Q: What chemical problem does this site pose for a binder?

A: The target, an AMP-binding enzyme C-terminal domain-containing protein from the Terrabacteria group, offers a strand with little side-chain bulk next to an arginine-rich helix. A binder has to cover both while accommodating their charged and polar groups. All structures here are computed, and every verdict on binding is a prediction from those models, not a measurement.

Q: The target sequence is: MAGYRIGPFDVESVLVQHERVVEAAVIGVPDTLRGEVLEAFVVPRPGTPPGEDLVTDLQQLVKRKFAAHAYPRAVHLTDQLPKTPSGKIQRSLLRRQSTQTTGRPQAGPTGETNS

The starting binder, a 94-residue minibinder, is: SREEVEEAYRIIRFIDSLLAQLGEDDEDREDVLDFLRLSLYTFLGADSLESQIRVLEAAIRMAEGGDDPIFDEVIPMLKSLLRRVRARLAAEQQ

This is the structural model for those sequences.
Amino acid sequence: MAGYRIGPFDVESVLVQHERVVEAAVIGVPDTLRGEVLEAFVVPRPGTPPGEDLVTDLQQLVKRKFAAHAYPRAVHLTDQLPKTPSGKIQRSLLRRQSTQTTGRPQAGPTGETNS
Amino acid sequence: SREEVEEAYRIIRFIDSLLAQLGEDDEDREDVLDFLRLSLYTFLGADSLESQIRVLEAAIRMAEGGDDPIFDEVIPMLKSLLRRVRARLAAEQQ
Repeated sequence: MAGYRIGPFDVESVLVQHERVVEAAVIGVPDTLRGEVLEAFVVPRPGTPPGEDLVTDLQQLVKRKFAAHAYPRAVHLTDQLPKTPSGKIQRSLLRRQSTQTTGRPQAGPTGETNS
Repeated sequence: SREEVEEAYRIIRFIDSLLAQLGEDDEDREDVLDFLRLSLYTFLGADSLESQIRVLEAAIRMAEGGDDPIFDEVIPMLKSLLRRVRARLAAEQQ
């Protein structure tokens, strides 16, 4: 397993197997500590209780299936994923949203945290 | 170093030229190129050679994993920059 690369698609494939997940997209974000970290954007099934239980469950599912470096830094629950007119997920928009949501436009030194 | 900064900006400009060539159905290519572009800015903002190396290594893995001819020219550019940074790290550890 040393040197085996787990990419965003591998994590997506595991997340979409969860009974409460309608669809998921996983993006990589460059990171000065790890080189790259993963973030997941998940559309939960309607009627799923709001809160951290699903997020924690998904993170644990990924952790059990993959090495810790594939563990997503964040799991964002969202109502929908951005798509092209042909229906393909626009992961570049998710990456830009991720950097804007954390208040970090780029992976710079530690700075302001979200409030 | 200044040479590495200039090299990073050359790679960014090359990536931007590739992004400008993309059409509506090229989102997989756009995703990888956007990651690579962000990687170069992350490289420029990193505060250690070790962090720079980690960022470039991840960028190269992403580009190679893309398995697409559009990345054929950018991969050696990233590797050249990585070799330069690795050489500087080795020199500083002696």

How do they meet?

A: The binder's helix 2 lies across the target's strand around P30 and its helix around R95, while helix 3 covers the target's T32 to G35. Each mutant is compared with the template, meaning the best design so far.

Q: The binder's loop residue A46 grazes target T32, and M62 in helix 3 grazes target E36. Do A46Y and M62Q together hurt predicted binding?

A: Yes, badly. The mutant has no reliable docked arrangement. Tyrosine may crowd the target's loop, but the two replacements cannot be judged separately.

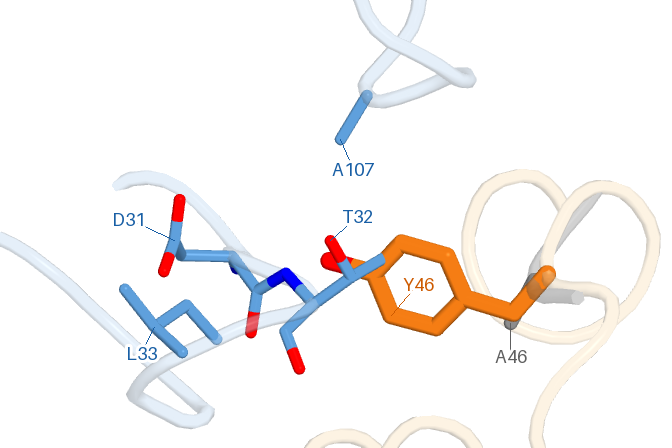
A46Y overlaid on the template's pose near target D31, T32 and L33, with the old side chain gray, the new one orange and target residues blue. Only one of the repeated predictions is pictured each time, with dashes for its possible hydrogen bonds; the description keeps to bonds found in a majority of the models.

Q: F35 in helix 2 rests against target G28, V29, P30, E36 and R95, while loop residue D47 has no lasting contact. Would F35Y with D47E make the binder better?

A: Probably, yes, and this mutant becomes the template. Y35 keeps the same neighbours, E47 stays clear of the target, and binder D28 gains a salt bridge to target K88. A hydroxyl may suit the patch's charged rim, though neither replacement is tested alone.

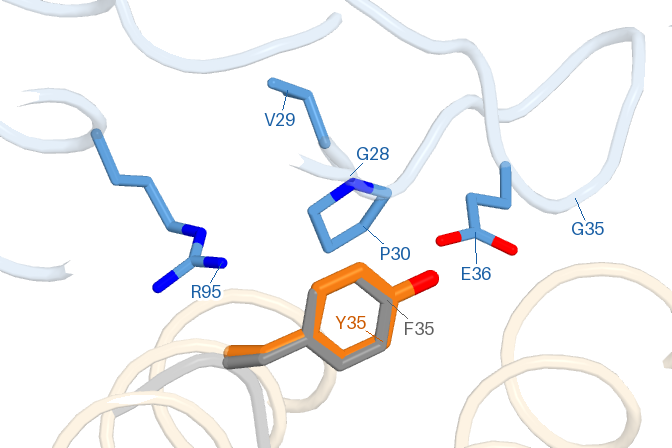
F35Y with target G28, V29, P30, E36 and R95.

Q: A58 in helix 3 sits against target G35. Claim: the A58S mutant and the template are predicted to bind about equally. True or false?

A: False; the mutant is predicted to bind far worse. Serine still meets G35, so the contacts give no clear cause. Burying a hydroxyl without a partner may be costly.

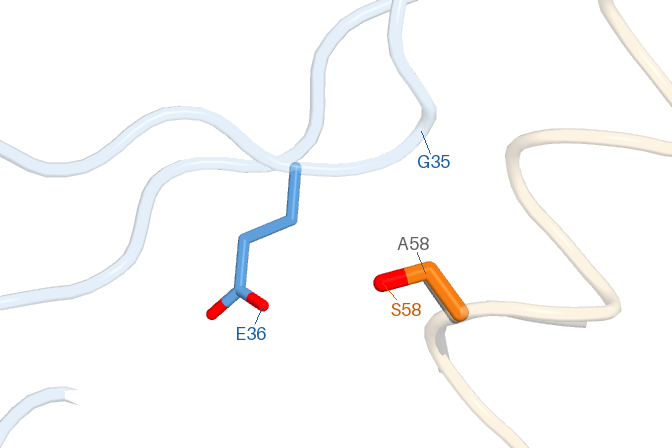
A58S beside target G35 and E36.

Q: G65 in helix 3 makes no steady contact. Does G65R leave predicted binding intact?

A: No, it impairs it. The arginine only brushes target R5 and P8, and binder R61 now lies near R5 too. Positive charges may be gathering with little to offset them.

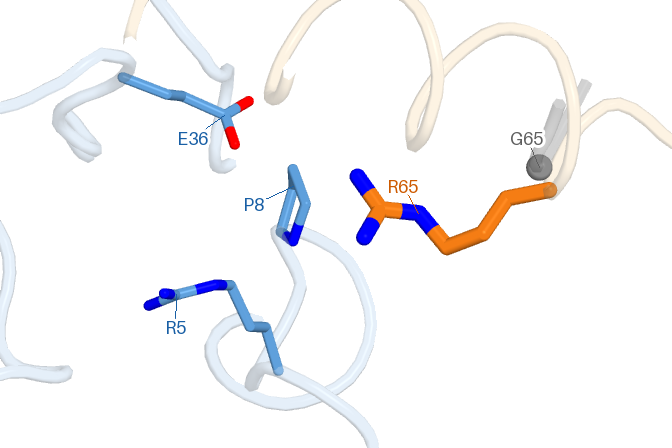
G65R near target R5, P8 and E36.

Q: L38 in helix 2 leans on target P30 and R95. How does L38S stack up against the template?

A: Far behind in predicted binding, with no convincing pose. Serine is probably too small and polar to cover the proline ring and the arginine's hydrocarbon stem.

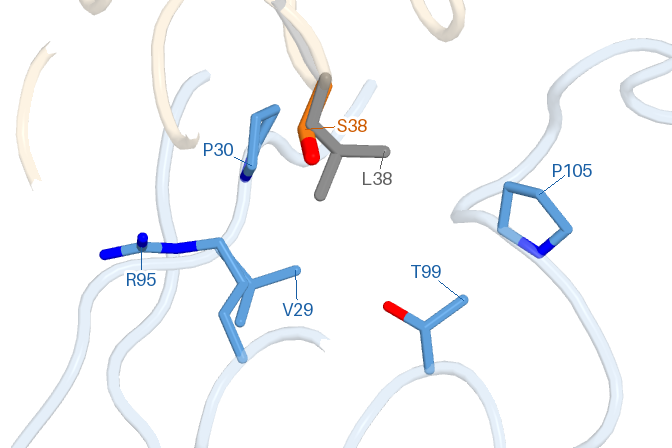
L38S overlaid on the template's pose near target V29, P30 and R95.

Q: In the template, A58 touches target G35 and G65 touches nothing consistently. Does combining A58S and G65R hurt predicted binding?

A: Yes, though less than A58S alone. S58 stays against G35, and R65 finds no steady partner. The contacts do not explain the milder loss.

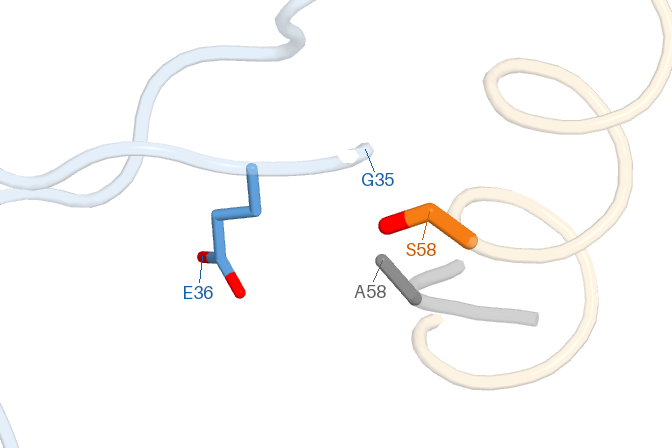
A58S next to target G35 and E36.

Q: M62 only skims target E36, and G65 remains unengaged. Would M62Y with G65R make the binder better?

A: Probably, yes, and both enter the template. Y62 hydrogen-bonds to target R95, and R65 forms a salt bridge with target E36, although it and binder R61 sit near target R5. Binder E27 also gains hydrogen bonds to target S92. Since G65R alone is unfavorable, tyrosine appears to make the difference, perhaps by anchoring helix 3 where R65 can pair up.

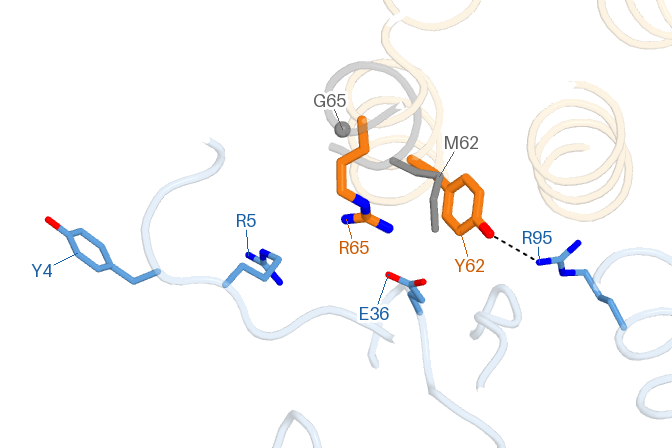
M62Y and G65R with target R5, E36 and R95.

Q: Loop residue D25 hydrogen-bonds to target S86, and Y35 covers the target's G28 to P30, E36 and R95. Claim: D25H with Y35R matches the template in predicted binding. True or false?

A: False; it fares far worse, and no dependable complex emerges. Arginine would put positive charge beside target R95 while removing the ring, and histidine may disturb the S86 bond. Either could be responsible.

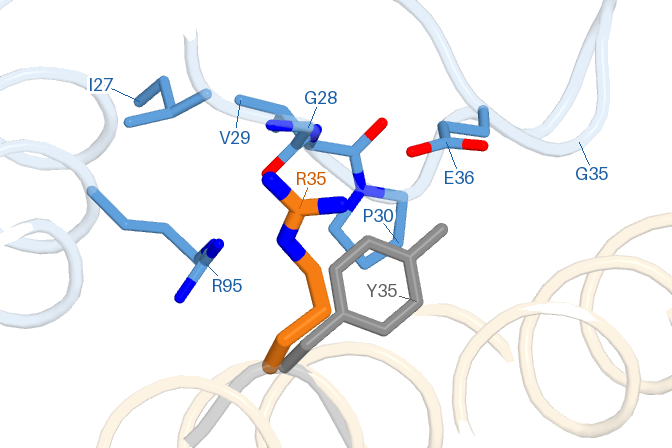
Y35R overlaid on the template's pose near target P30, E36 and R95.

Q: T42 in helix 2 touches target P30, and Y62 hydrogen-bonds to target R95. Does T42Y with Y62Q leave predicted binding intact?

A: No, it impairs it severely, leaving the pose uncertain. Tyrosine may be too large beside P30, and glutamine may not reach R95, but their effects are entangled.

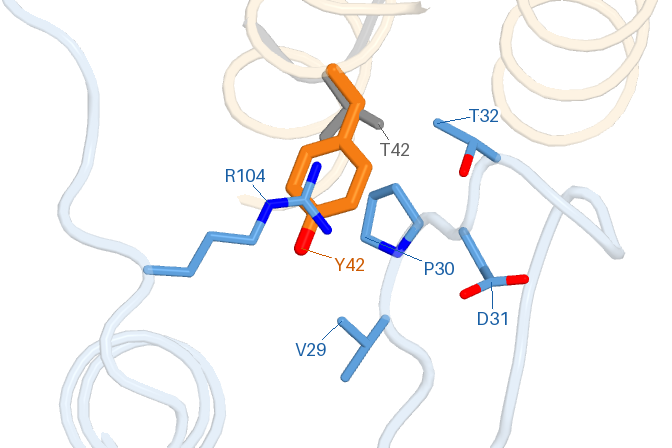
T42Y overlaid on the template's pose near target P30, D31 and T32.

Q: Y41 in helix 2 has no regular target partner, while its neighbour T42 meets target P30. How does Y41V with T42Q compare with the template?

A: It is predicted to fall far behind, with no settled placement. Glutamine may fit poorly against the proline, or valine, a weak helix former, may unsettle helix 2.

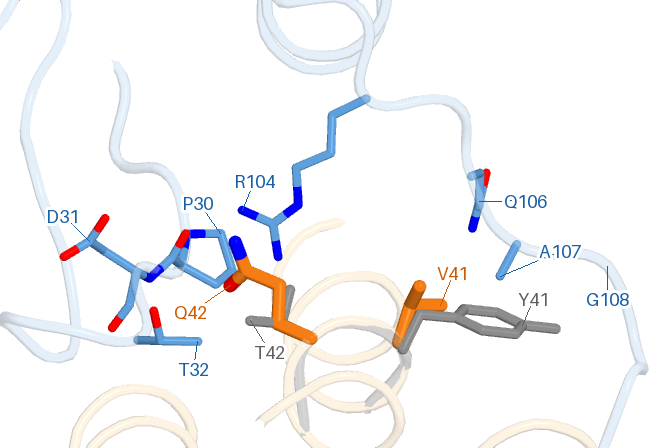
Y41V and T42Q overlaid on the template's pose near target P30, T32 and R104.

Q: L38 spans target P30 and R95. Does L38Y hurt predicted binding?

A: Yes. Tyrosine keeps P30 but trades R95 for target T99 and Q106, and binder E27 loses hydrogen bonds to the target's backbone. Taken with L38S, this suggests a space suited to a medium-sized hydrophobic side chain.

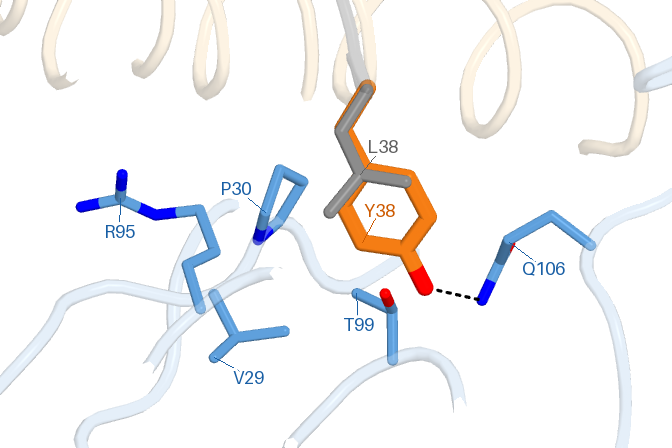
L38Y among target P30, R95, T99 and Q106.

Q: Y9 in helix 1 has no stable target contact. D34 in helix 2 touches target S92 and forms salt bridges with R95 and R96. Would Y9L with D34L make the binder better?

A: Probably not; it looks far worse and has no credible pose. Leucine cannot balance the two arginines, which is the likeliest cause, although Y9L could affect the binder's fold.

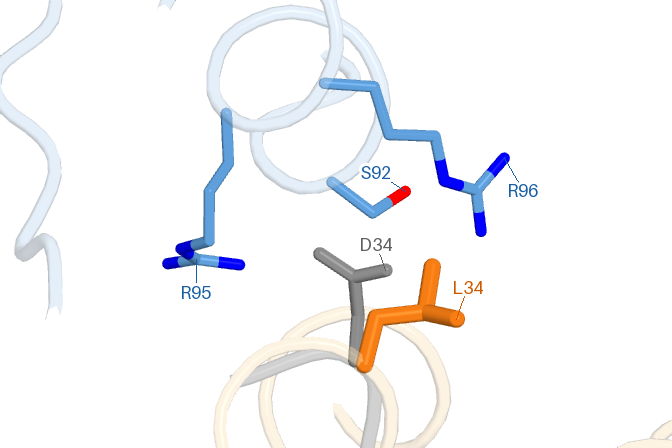
D34L overlaid on the template's pose by target S92, R95 and R96.

Q: T42 rests on target P30, and A58 on target G35. Claim: T42I with A58E binds about as well as the template in the models. True or false?

A: False; it is predicted to bind far worse, and it docks differently. I42 now meets target A70, and E58 lies against the like-charged target D10. The larger side chains may not fit the original arrangement, though neither can be singled out.

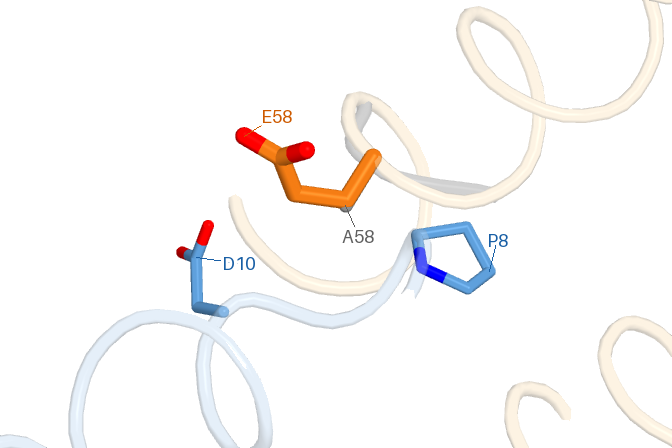
A58E near target P8 and D10, with the old binder overlaid on the new pose.

Q: Y35 lies over the target's G28 to P30, between E36 and R95. Does Y35K on its own leave predicted binding intact?

A: No, the damage is large, and the mutant finds no trustworthy pose. Here position 35 alone is responsible. Lysine could in principle pair with E36, but it lacks a flat face to cover the strand and may repel R95.

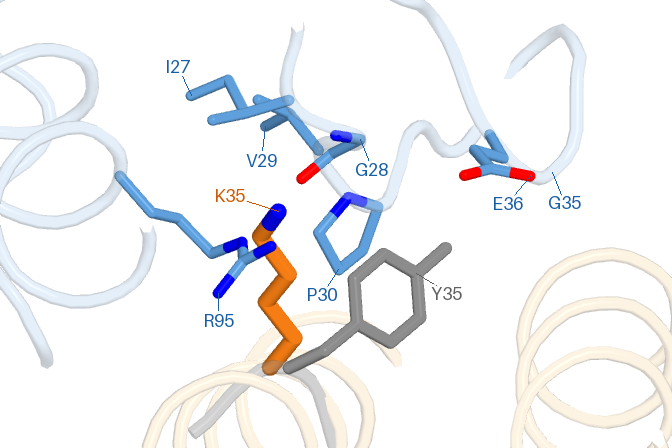
Y35K overlaid on the template's pose near target G28, P30, E36 and R95.

Q: E47 has no steady contact, and Y62 bonds to target R95. How does restoring the starting residues, with E47D and Y62M, stack up against the template?

A: Behind it in predicted binding. D47 stays unengaged, M62 merely grazes target E36, and binder D25 and E27 lose hydrogen bonds. This fits the earlier evidence for tyrosine at 62, though E47D may contribute.

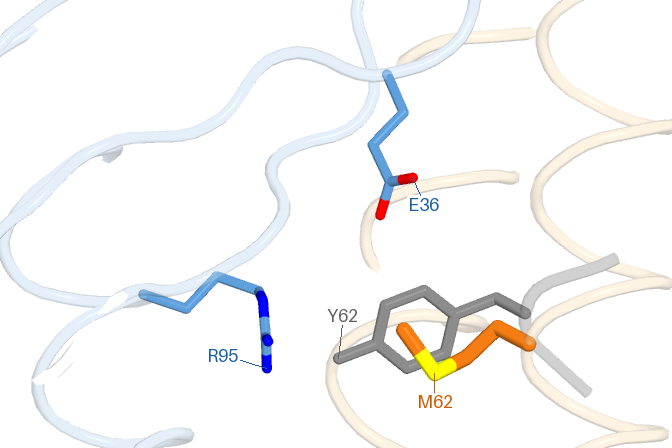
Y62M beside target E36 and R95.

Q: E27 in helix 2 touches target Q90 and hydrogen-bonds to the backbone of R91 and to both backbone and side chain of S92. Does E27A hurt predicted binding?

A: No, it helps, and the replacement joins the template. Alanine keeps only the Q90 contact, but binder D25 gains a hydrogen bond to the backbone of target S86, binder D31 settles against target R91, and binder R65 is no longer close to target R5. Glutamate's bonds may not repay the cost of stripping away its water, and alanine also favors a helix.

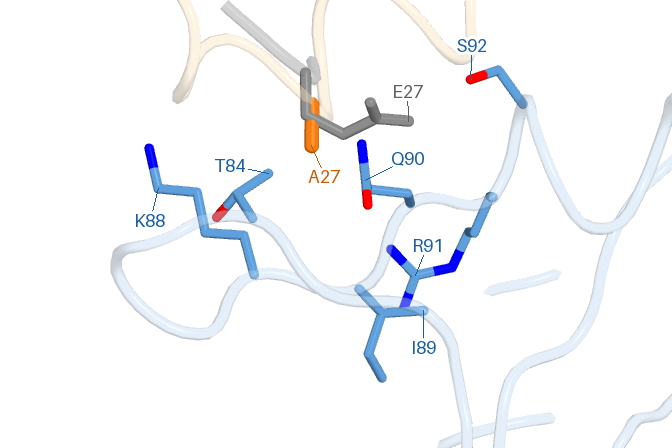
E27A with target Q90, R91 and S92.

Q: Y35 still covers target G28, V29, P30, E36 and R95. Y62 now touches target P8 as well as bonding to R95. Would Y35W with Y62V make the binder better?

A: Probably not; it looks worse. Tryptophan keeps most of the patch, swapping V29 for P8, while valine barely reaches E36. The lost R95 hydrogen bond is a plausible cause, but tryptophan's own effect is unknown.

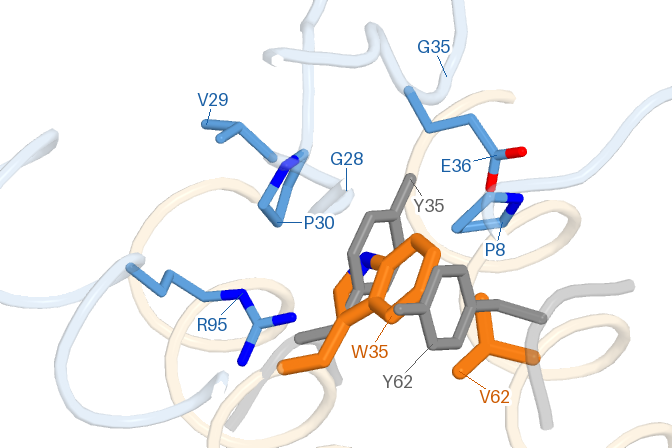
Y35W and Y62V with target P8, V29, P30, E36 and R95.

Q: D34 touches target S92 and pairs with R95 and R96, while R37, also in helix 2, has no lasting contact. Claim: D34V with R37W is level with the template in predicted binding. True or false?

A: False; it is far worse, with no well-defined complex. Both mutants that remove D34 lose their pose, which points to its salt bridges, although each carries a second replacement.

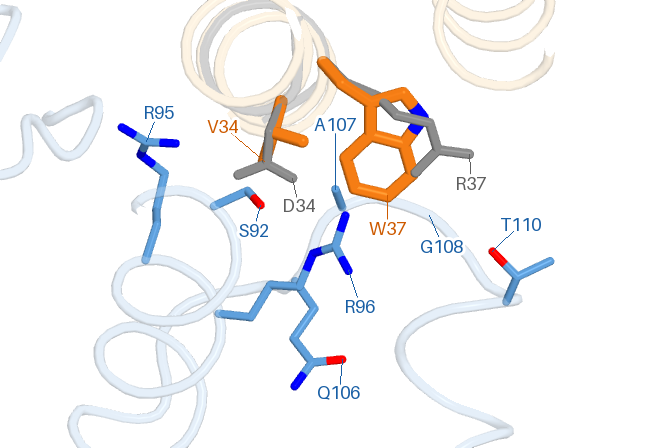
D34V and R37W overlaid on the template's pose near target S92, R95 and R96.

Q: Which design comes out best overall?

A: The one carrying E27A, F35Y, D47E, M62Y and G65R. It is predicted to bind far better than the start, with a confidently modelled interface.

Its sequence is: SREEVEEAYRIIRFIDSLLAQLGEDDADREDVLDYLRLSLYTFLGAESLESQIRVLEAAIRYAERGDDPIFDEVIPMLKSLLRRVRARLAAEQQ

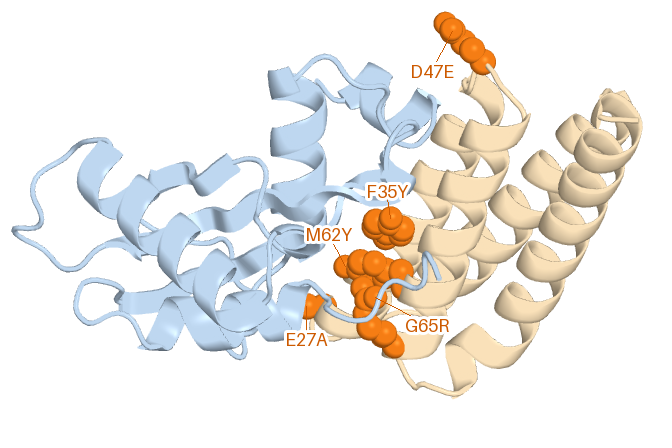
The final complex, with the target pale blue, the binder pale orange and side chains that differ from the start as orange spheres.

Q: What does this target want from a binder?

A: The predictions favor a nonpolar centre bordered by matched charges. On the binder, an aromatic ring at 35 and leucine at 38 cover target P30 and flank R95. Acidic E30, D31 and D34 pair with target R95 and R96, though only D34 is probed. Tyrosine at 62 adds a hydrogen bond to R95, and in its company R65 pairs with target E36. At the edges, binder D25 bonds to the target's loop around S86, while S51 and R54 hold the backbone around target T32.

The models also favor compact residues where the surfaces come close: alanine at 27 and 58 and, less certainly, threonine at 42. They argue against positive charge at 35, serine or tyrosine at 38, a polar group at 58, hydrophobic substitutes for D34, and an arginine at 65 that has no acidic partner.